# Mutations in a minibinder designed against PurS

The target was the bacterial phosphoribosylformylglycinamidine synthase subunit PurS.

Target sequence: MKYKITVFLKDNVFDPQGNSILKVLHNLGYNDITNLRVGKVFFLETNGNNKEIIDKISYDILSNPVIEKYTIEELNG

Starting binder sequence: GKEIAIEFEFRYKDKDHSVSGYYYEGDEDSAIEAFEKLAEEISKILREDDDDDDDFFADFLASELLKIFYNLFLN

Predicted structure:
């Protein structure tokens, strides 16, 4: 089973990298762009269906749960 | 050196967009290539897939995005 884990800063946490990119886009005239966030992506493959273990790895190792949120997507692979 | 995947999410013209790039940790050339592709993808989204070969502003936009990506992630 293949999993895609995406980790972003929580919505109420300032994203300095996302803000820097957004400022450049606004300066170039694209003022309709909002909410630009930079995230990390992890791909994990397991033997069988181990979604509970993937959730634990995402919480304990792949993210800082104080400031980050994550999503887990099962891939058809 | 691990493979690094990075994703940008943003909202533009009432749509949510995401673009992803992949590069190898410690491999500057692979990172630059990924950032060039990311900059091109974002530029196409912002131009609504205009596909105008004479659009020098789209090339300028991609170049400016590449500069900021380099400074944020490689510098």
């Amino acid at each position: 089973m293949k999993y895609k884990i995406t980790v972003f800063l929580k919505d109420n946490v300032f994203d300095p990298q996302g803000n820097s990119i957004l400022k450049v886009l606004h300066n170039l005239g694209y003022n309709d762009i909002t909410n630009l966030r930079v995230g990390k992506v992890f791909f994990l493959e397991t033997n069988g269906n181990n979604k509970e273990i993937i959730d634990k790895i995402s919480y304990d190792i792949l993210s800082n749960p104080v400031i980050e949120k994550y999503t887990i997507e099962e891939l058809n692979g | 050196g691990k493979e690094i995947a990075i994703e940008f999410e943003f909202r533009y013209k009432d749509k949510d967009h995401s673009v992803s790039g992949y590069y190898y940790e410690g491999d500057e050339d692979s990172a630059i290539e990924a950032f060039e592709k990311l900059a091109e993808e974002i530029s196409k989204i912002l131009r609504e897939d205009d596909d105008d070969d004479d659009d020098f502003f789209a090339d300028f936009l991609a170049s400016e995005l590449l500069k900021i990506f380099y400074n944020l992630f490689l510098n």

All structures and the effects of all mutations were inferred from computation rather than measured.

## 1. p.Glu64Asp, p.Leu65Met and p.Phe73Tyr

These three mutations in the binder's second helix made predicted binding much weaker. In the starting sequence, Glu64 lay against target Leu28, Leu65 against target Leu25, and Phe73 against target Gln17 and Val38. The mutant could not be placed reliably. A shorter acid or an added hydroxyl may have suited this largely nonpolar surface poorly, but the three effects could not be separated.

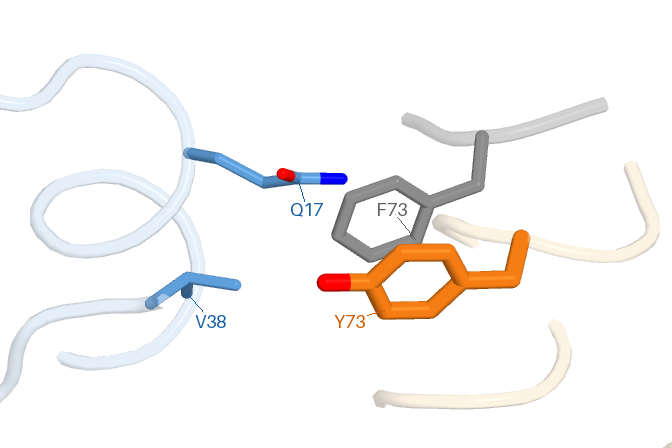
Binder p.Phe73Tyr beside target Gln17 and Val38, with the old side chain gray, the new one orange and target residues blue. Here and below, any dashes link polar atoms that lie close in one sampled model; the text follows the consensus of the predictions, so the two can differ.

## 2. p.Arg47Ile

A large predicted loss followed p.Arg47Ile in the binder's first helix. Arg47 had only grazed target Tyr30, yet the mutant had no dependable binding mode. So marginal a contact did not explain the loss.

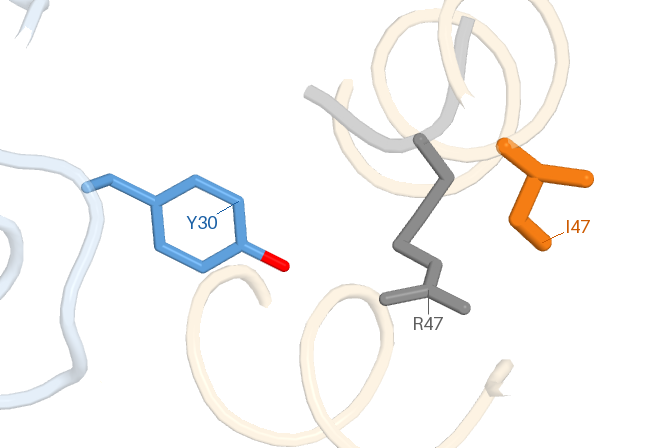
Binder p.Arg47Ile near target Tyr30, with the mutant superimposed on the parent pose.

## 3. p.Glu7Asp

Predicted affinity fell sharply with p.Glu7Asp in the binder's first strand. Glu7 had formed a salt bridge with target Lys4, rested on target Phe8 and shared a backbone hydrogen bond with target Gly39. The mutant's placement was uncertain. Because aspartate retained the charge, its shorter reach or lower strand propensity was the likelier cause.

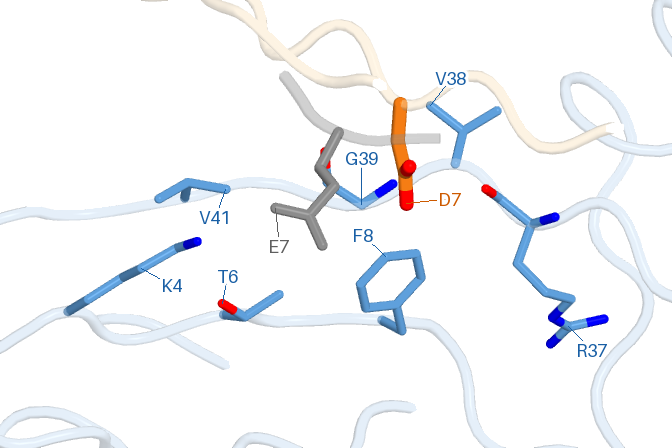
Binder p.Glu7Asp, overlaid on the parent pose, near target Lys4, Phe8 and Gly39.

## 4. p.Glu3Leu

The mutation p.Glu3Leu, early in the binder's first strand, was predicted to be helpful. Neither residue touched the target consistently, and binder Tyr22 lost its contact with target Phe43, so the contacts offered no explanation. Leucine may have favored the strand conformation. This mutant replaced the starting design as the parent sequence.

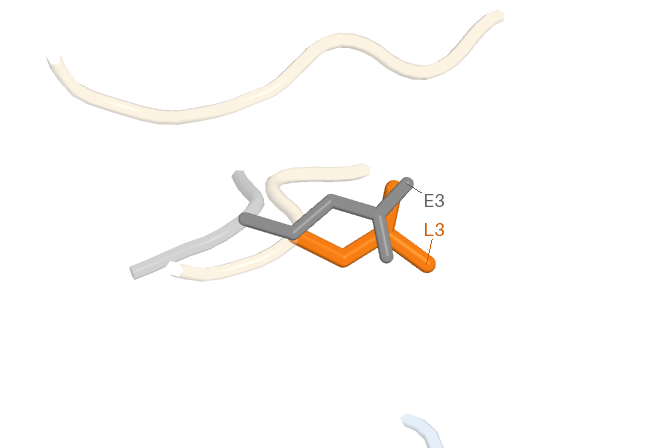
Binder p.Glu3Leu, with no target residue close enough to be drawn.

## 5. p.Glu7Ile, p.Arg11Pro and p.Tyr12Met

With these three mutations in the binder's first strand, the modelled interaction became much weaker. In the parent sequence, Glu7 engaged target Lys4, Phe8 and Gly39, the Arg11 backbone bonded to target Thr34, and Tyr12 covered target Tyr30, Asp32 and Ile33. No reliable complex emerged for the mutant. Proline, which lacks an amide hydrogen, may have disrupted strand pairing, although it was not tested alone.

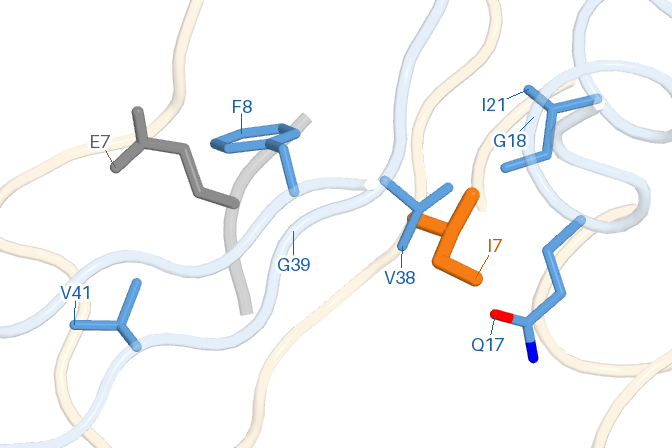
Binder p.Glu7Ile, overlaid on the parent pose, with target residues including Phe8, Gly39 and Val41.

## 6. p.Ala5Gly, p.Glu7Ile and p.Lys37Glu

Combining p.Ala5Gly and p.Glu7Ile in the binder's first strand with p.Lys37Glu in its first helix gave a large predicted gain. Ile7 gave up the salt bridge to target Lys4 but packed against target Phe8, Gly39 and Val41, retaining the backbone bond to Gly39. Gly5 kept its backbone bond to target Val41 without alanine's packing, and binder residue 37 had no steady contact in either form.

Elsewhere, binder Leu3 reached target Phe43 and binder Tyr22 met target Val41 and Phe43, while the second helix lost some contacts with target Leu25, Leu28 and Tyr30. Nonpolar, β-branched isoleucine plausibly suited this face of the target sheet, though its contribution was not isolated. Its presence here suggested that it had not by itself caused the loss in mutant 5. All three mutations were carried forward.

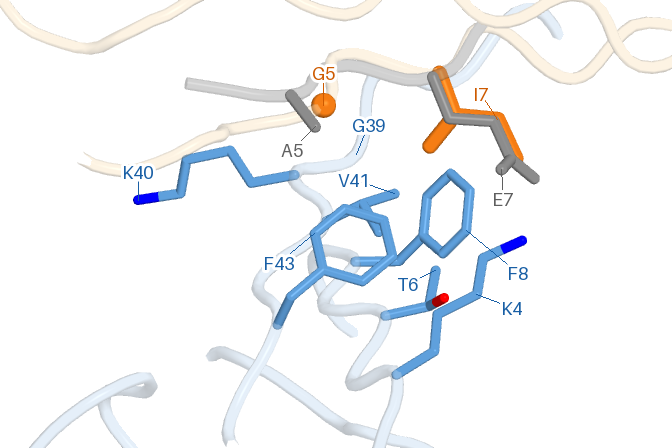
Binder p.Glu7Ile and p.Ala5Gly with target residues including Lys4, Phe8, Gly39 and Val41.

## 7. p.Phe8Ser, p.Phe10Met and p.Leu61Gln

Predicted binding was far weaker after these mutations in the binder's first strand and second helix. Phe8 had contacted target Ile21 and Val38, Phe10 target Ile33 and Leu36, and Leu61 target Leu25. The mutant could not be positioned with confidence. Removing two aromatic rings while introducing polar groups probably undermined the hydrophobic packing between the target's helix and strand.

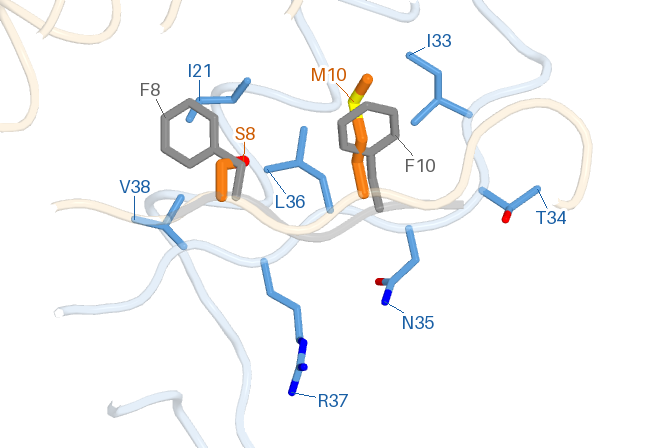
Binder p.Phe10Met and p.Phe8Ser with target residues including Ile21, Ile33, Leu36 and Val38.

## 8. p.Phe8Ile, p.Asp50Glu and p.Ile68Lys

Predicted affinity rose with these mutations, located in the binder's first strand, a loop and the second helix, respectively. Ile8 met target Leu36, whereas Phe8 had met target Ile21 and Val38. Ile68 had touched target Gln17, Ser20 and Ile21; Lys68 hydrogen-bonded to Ser20 and lay along Ile21 and Val24. Lysine's aliphatic stem and polar tip may have matched this mixed surface, though no single mutation could be credited.

Binder residue 50 made no stable contact before or after. Among other shifts, binder Tyr22 gained a hydrogen bond to target Lys4, binder Ile7 reached target Thr6, and binder Leu61 moved from target Leu25 to Tyr30. This mutant became the parent sequence.

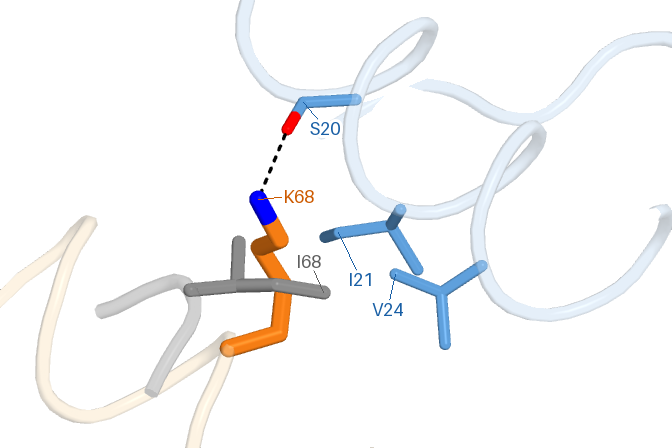
Binder p.Ile68Lys beside target Ser20, Ile21 and Val24, with the old binder superimposed on the new pose.

## 9. p.Leu61Trp, p.Lys68Tyr and p.Phe73Tyr

Together, these aromatic substitutions in the binder's second helix were predicted to be very harmful. Residue 61 shifted from target Tyr30 to Leu25 and Leu28. Tyr68 touched target Ser20 and Ile21 but lacked lysine's hydrogen bond and its contact with Val24. Tyr73 no longer held target Gln17 and Val38, and the bond from binder Tyr22 to target Lys4 disappeared. The added bulk may have unseated the helix.

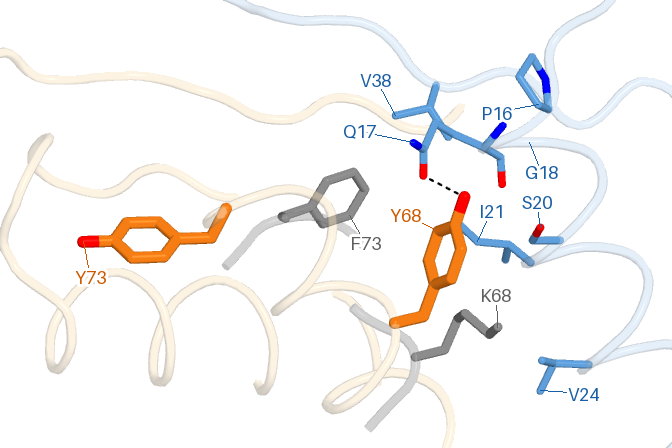
Binder p.Lys68Tyr and p.Phe73Tyr with target residues including Gln17, Ser20, Ile21 and Val38.

## 10. p.Tyr12Met

On its own, p.Tyr12Met in the binder's first strand weakened the modelled interaction. Methionine preserved the contacts with target Asp32 and Ile33 but not Tyr30. Binder Leu46 gained target Leu25, while binder Tyr22 lost its bond to target Lys4. A broad ring probably spanned this target loop better than a flexible chain.

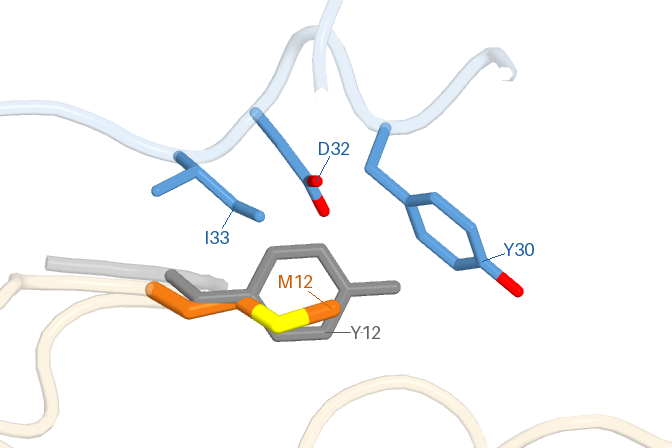
Binder p.Tyr12Met beside target Tyr30, Asp32 and Ile33.

## 11. p.Phe57Glu

In the binder's second helix, p.Phe57Glu was predicted to be harmless. Phe57 had leaned on target Tyr30, whereas Glu57 found no steady partner. Binder Tyr12 also lost Tyr30, suggesting that this contact alone did not account for mutant 10. With no predicted gain, the parent sequence was retained.

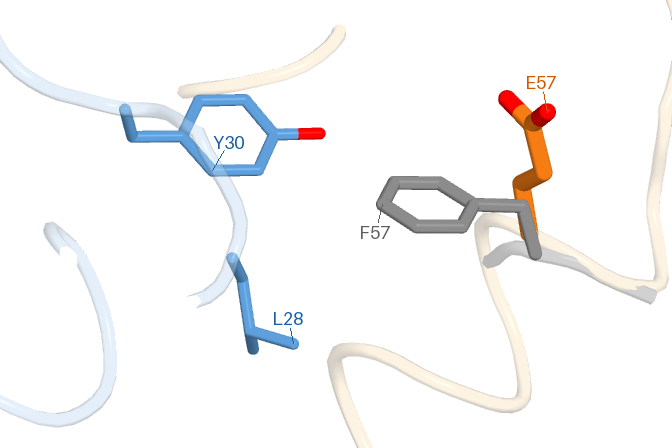
Binder p.Phe57Glu near target Leu28 and Tyr30.

## 12. p.Arg11Glu, p.Phe60Ala and p.Phe73His

These mutations in the binder's first strand and second helix brought a large predicted loss. Glu11 kept the backbone bond to target Thr34 and added a hydrogen bond to target Asn35. Ala60 still touched target Leu28, with a much smaller side chain, but His73 lost target Gln17 and Val38. Reduced hydrophobic packing may have outweighed the new polar contacts, which included one from binder Arg47 to target Tyr30.

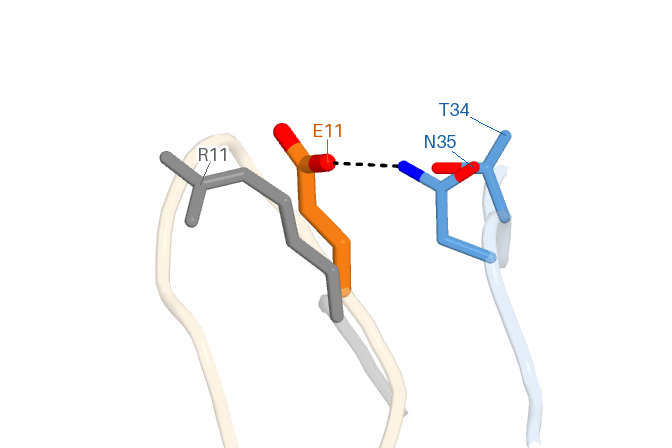
Binder p.Arg11Glu beside target Thr34 and Asn35.

## 13. p.Ile4Val, p.Glu41Lys and p.Glu64Ala

Predicted binding was essentially unchanged by these three mutations, and none was kept. In the binder's first strand, Val4 only brushed target Val41 and Phe42, as Ile4 had. Binder residue 41, in the first helix, still lacked a steady contact. In the second helix, Ala64 merely skimmed target Val24 and Leu28, so the packing of Glu64 against Leu28 appeared dispensable.

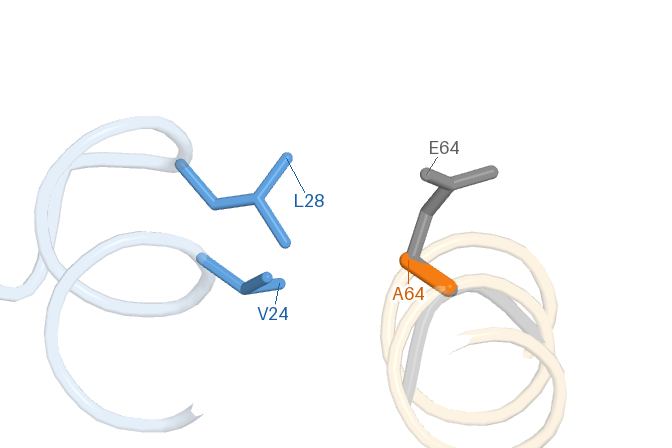
Binder p.Glu64Ala near target Val24 and Leu28.

## 14. p.Glu9Asn

Predicted affinity stayed about level with p.Glu9Asn in the binder's first strand. Both residues rested on target Phe8 and paired with the backbone of target Arg37, suggesting that the negative charge mattered little. The parent sequence remained in place.

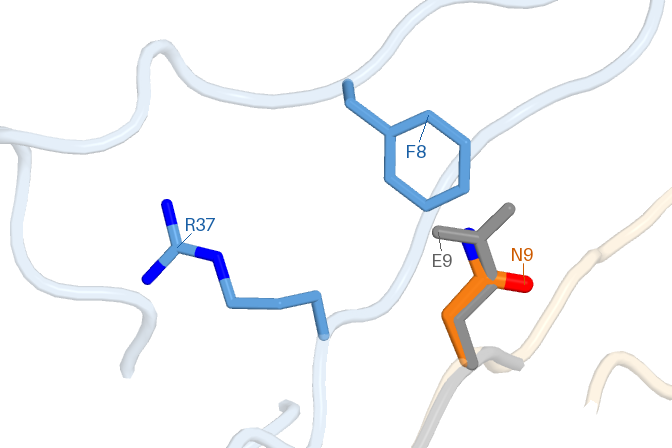
Binder p.Glu9Asn beside target Phe8 and Arg37.

## 15. p.Ile7Trp, p.Glu9Tyr and p.Leu46Ala

The modelled interaction grew weaker with these mutations in the binder's first strand and first helix. Both strand residues kept their backbone bonds, but Trp7 lost target Val41, and Tyr9 packed against target Asn35 and Arg37 instead of Phe8. Ala46 retained target Tyr30 but lost Ile33. Oversized rings on the strand, a gap left by leucine, or both could have been responsible.

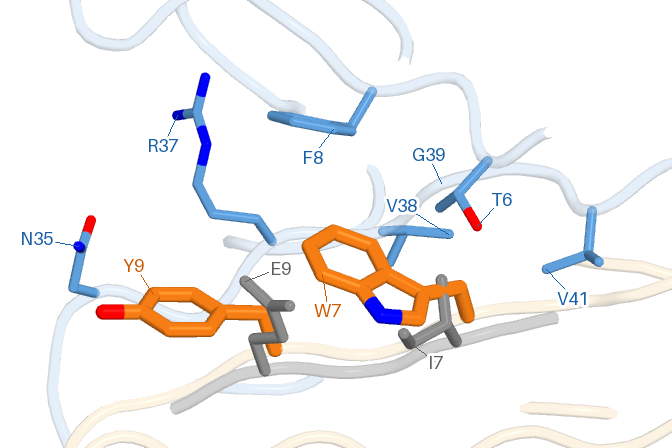
Binder p.Ile7Trp and p.Glu9Tyr with target residues including Phe8, Asn35, Arg37 and Val41.

## 16. p.Tyr12Leu, p.Tyr22Leu and p.Phe57Lys

Replacing these three aromatic binder residues lowered predicted affinity. Leu12 kept target Asp32 but lost Tyr30 and Ile33. In the second strand, Leu22 retained target Phe43 but lost Val41 and the hydrogen bond to Lys4. Lys57 still touched target Tyr30. New contacts, including a salt bridge from binder Glu9 to target Arg37, apparently did not compensate. The missing tyrosines were the likelier cause, since position 57 had tolerated a charged residue.

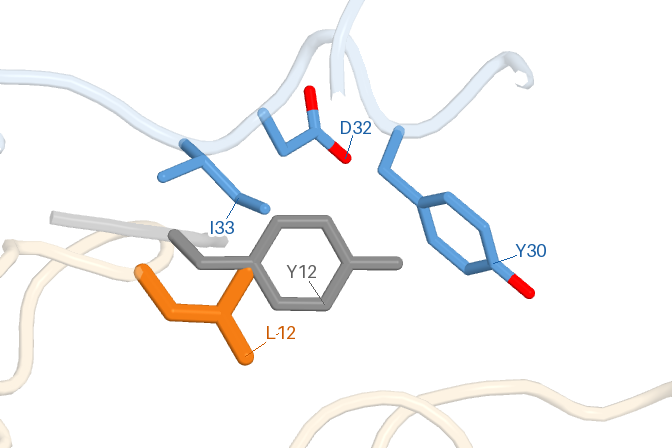
Binder p.Tyr12Leu beside target Tyr30, Asp32 and Ile33.

## Final design and predicted preferences

The best design was mutant 8, with much stronger predicted binding than the start and a confidently modelled interface. It carried p.Glu3Leu, p.Ala5Gly, p.Glu7Ile, p.Phe8Ile, p.Lys37Glu, p.Asp50Glu and p.Ile68Lys.

Final binder sequence: GKLIGIIIEFRYKDKDHSVSGYYYEGDEDSAIEAFEELAEEISKILREDEDDDDDFFADFLASELLKKFYNLFLN

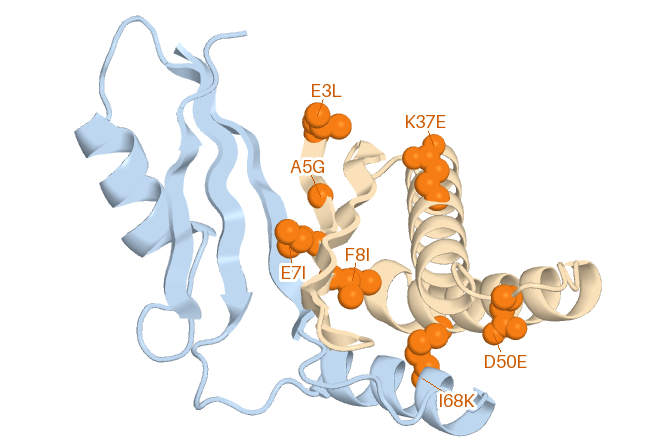
The final complex, with the target pale blue, the binder pale orange and side chains differing from the start as orange spheres.

The predictions favored a binder strand whose positions 5, 7, 9 and 11 paired through the backbone with target Val41, Gly39, Arg37 and Thr34. Around it, they favored medium-sized nonpolar side chains at binder positions 3, 7 and 8, Phe10 against target Ile33 and Leu36, and tyrosines at 12 and 22 for the target's loop and sheet. On the binder's helices, the preferred combination kept Leu46, Phe60, Leu61, Leu65 and Phe73 hydrophobic, with Lys68 offering a polar tip to target Ser20. Binder positions 4, 9, 41, 57 and 64 each tolerated a substitution.

Single mutations argued against Asp7, Met12 and Ile47 in the binder. Combined mutations argued, less directly, against proline in the pairing strand, polar residues at 8 and 61, bulky rings at 7, 61 and 68, and replacing Phe73, which accompanied a large predicted loss every time.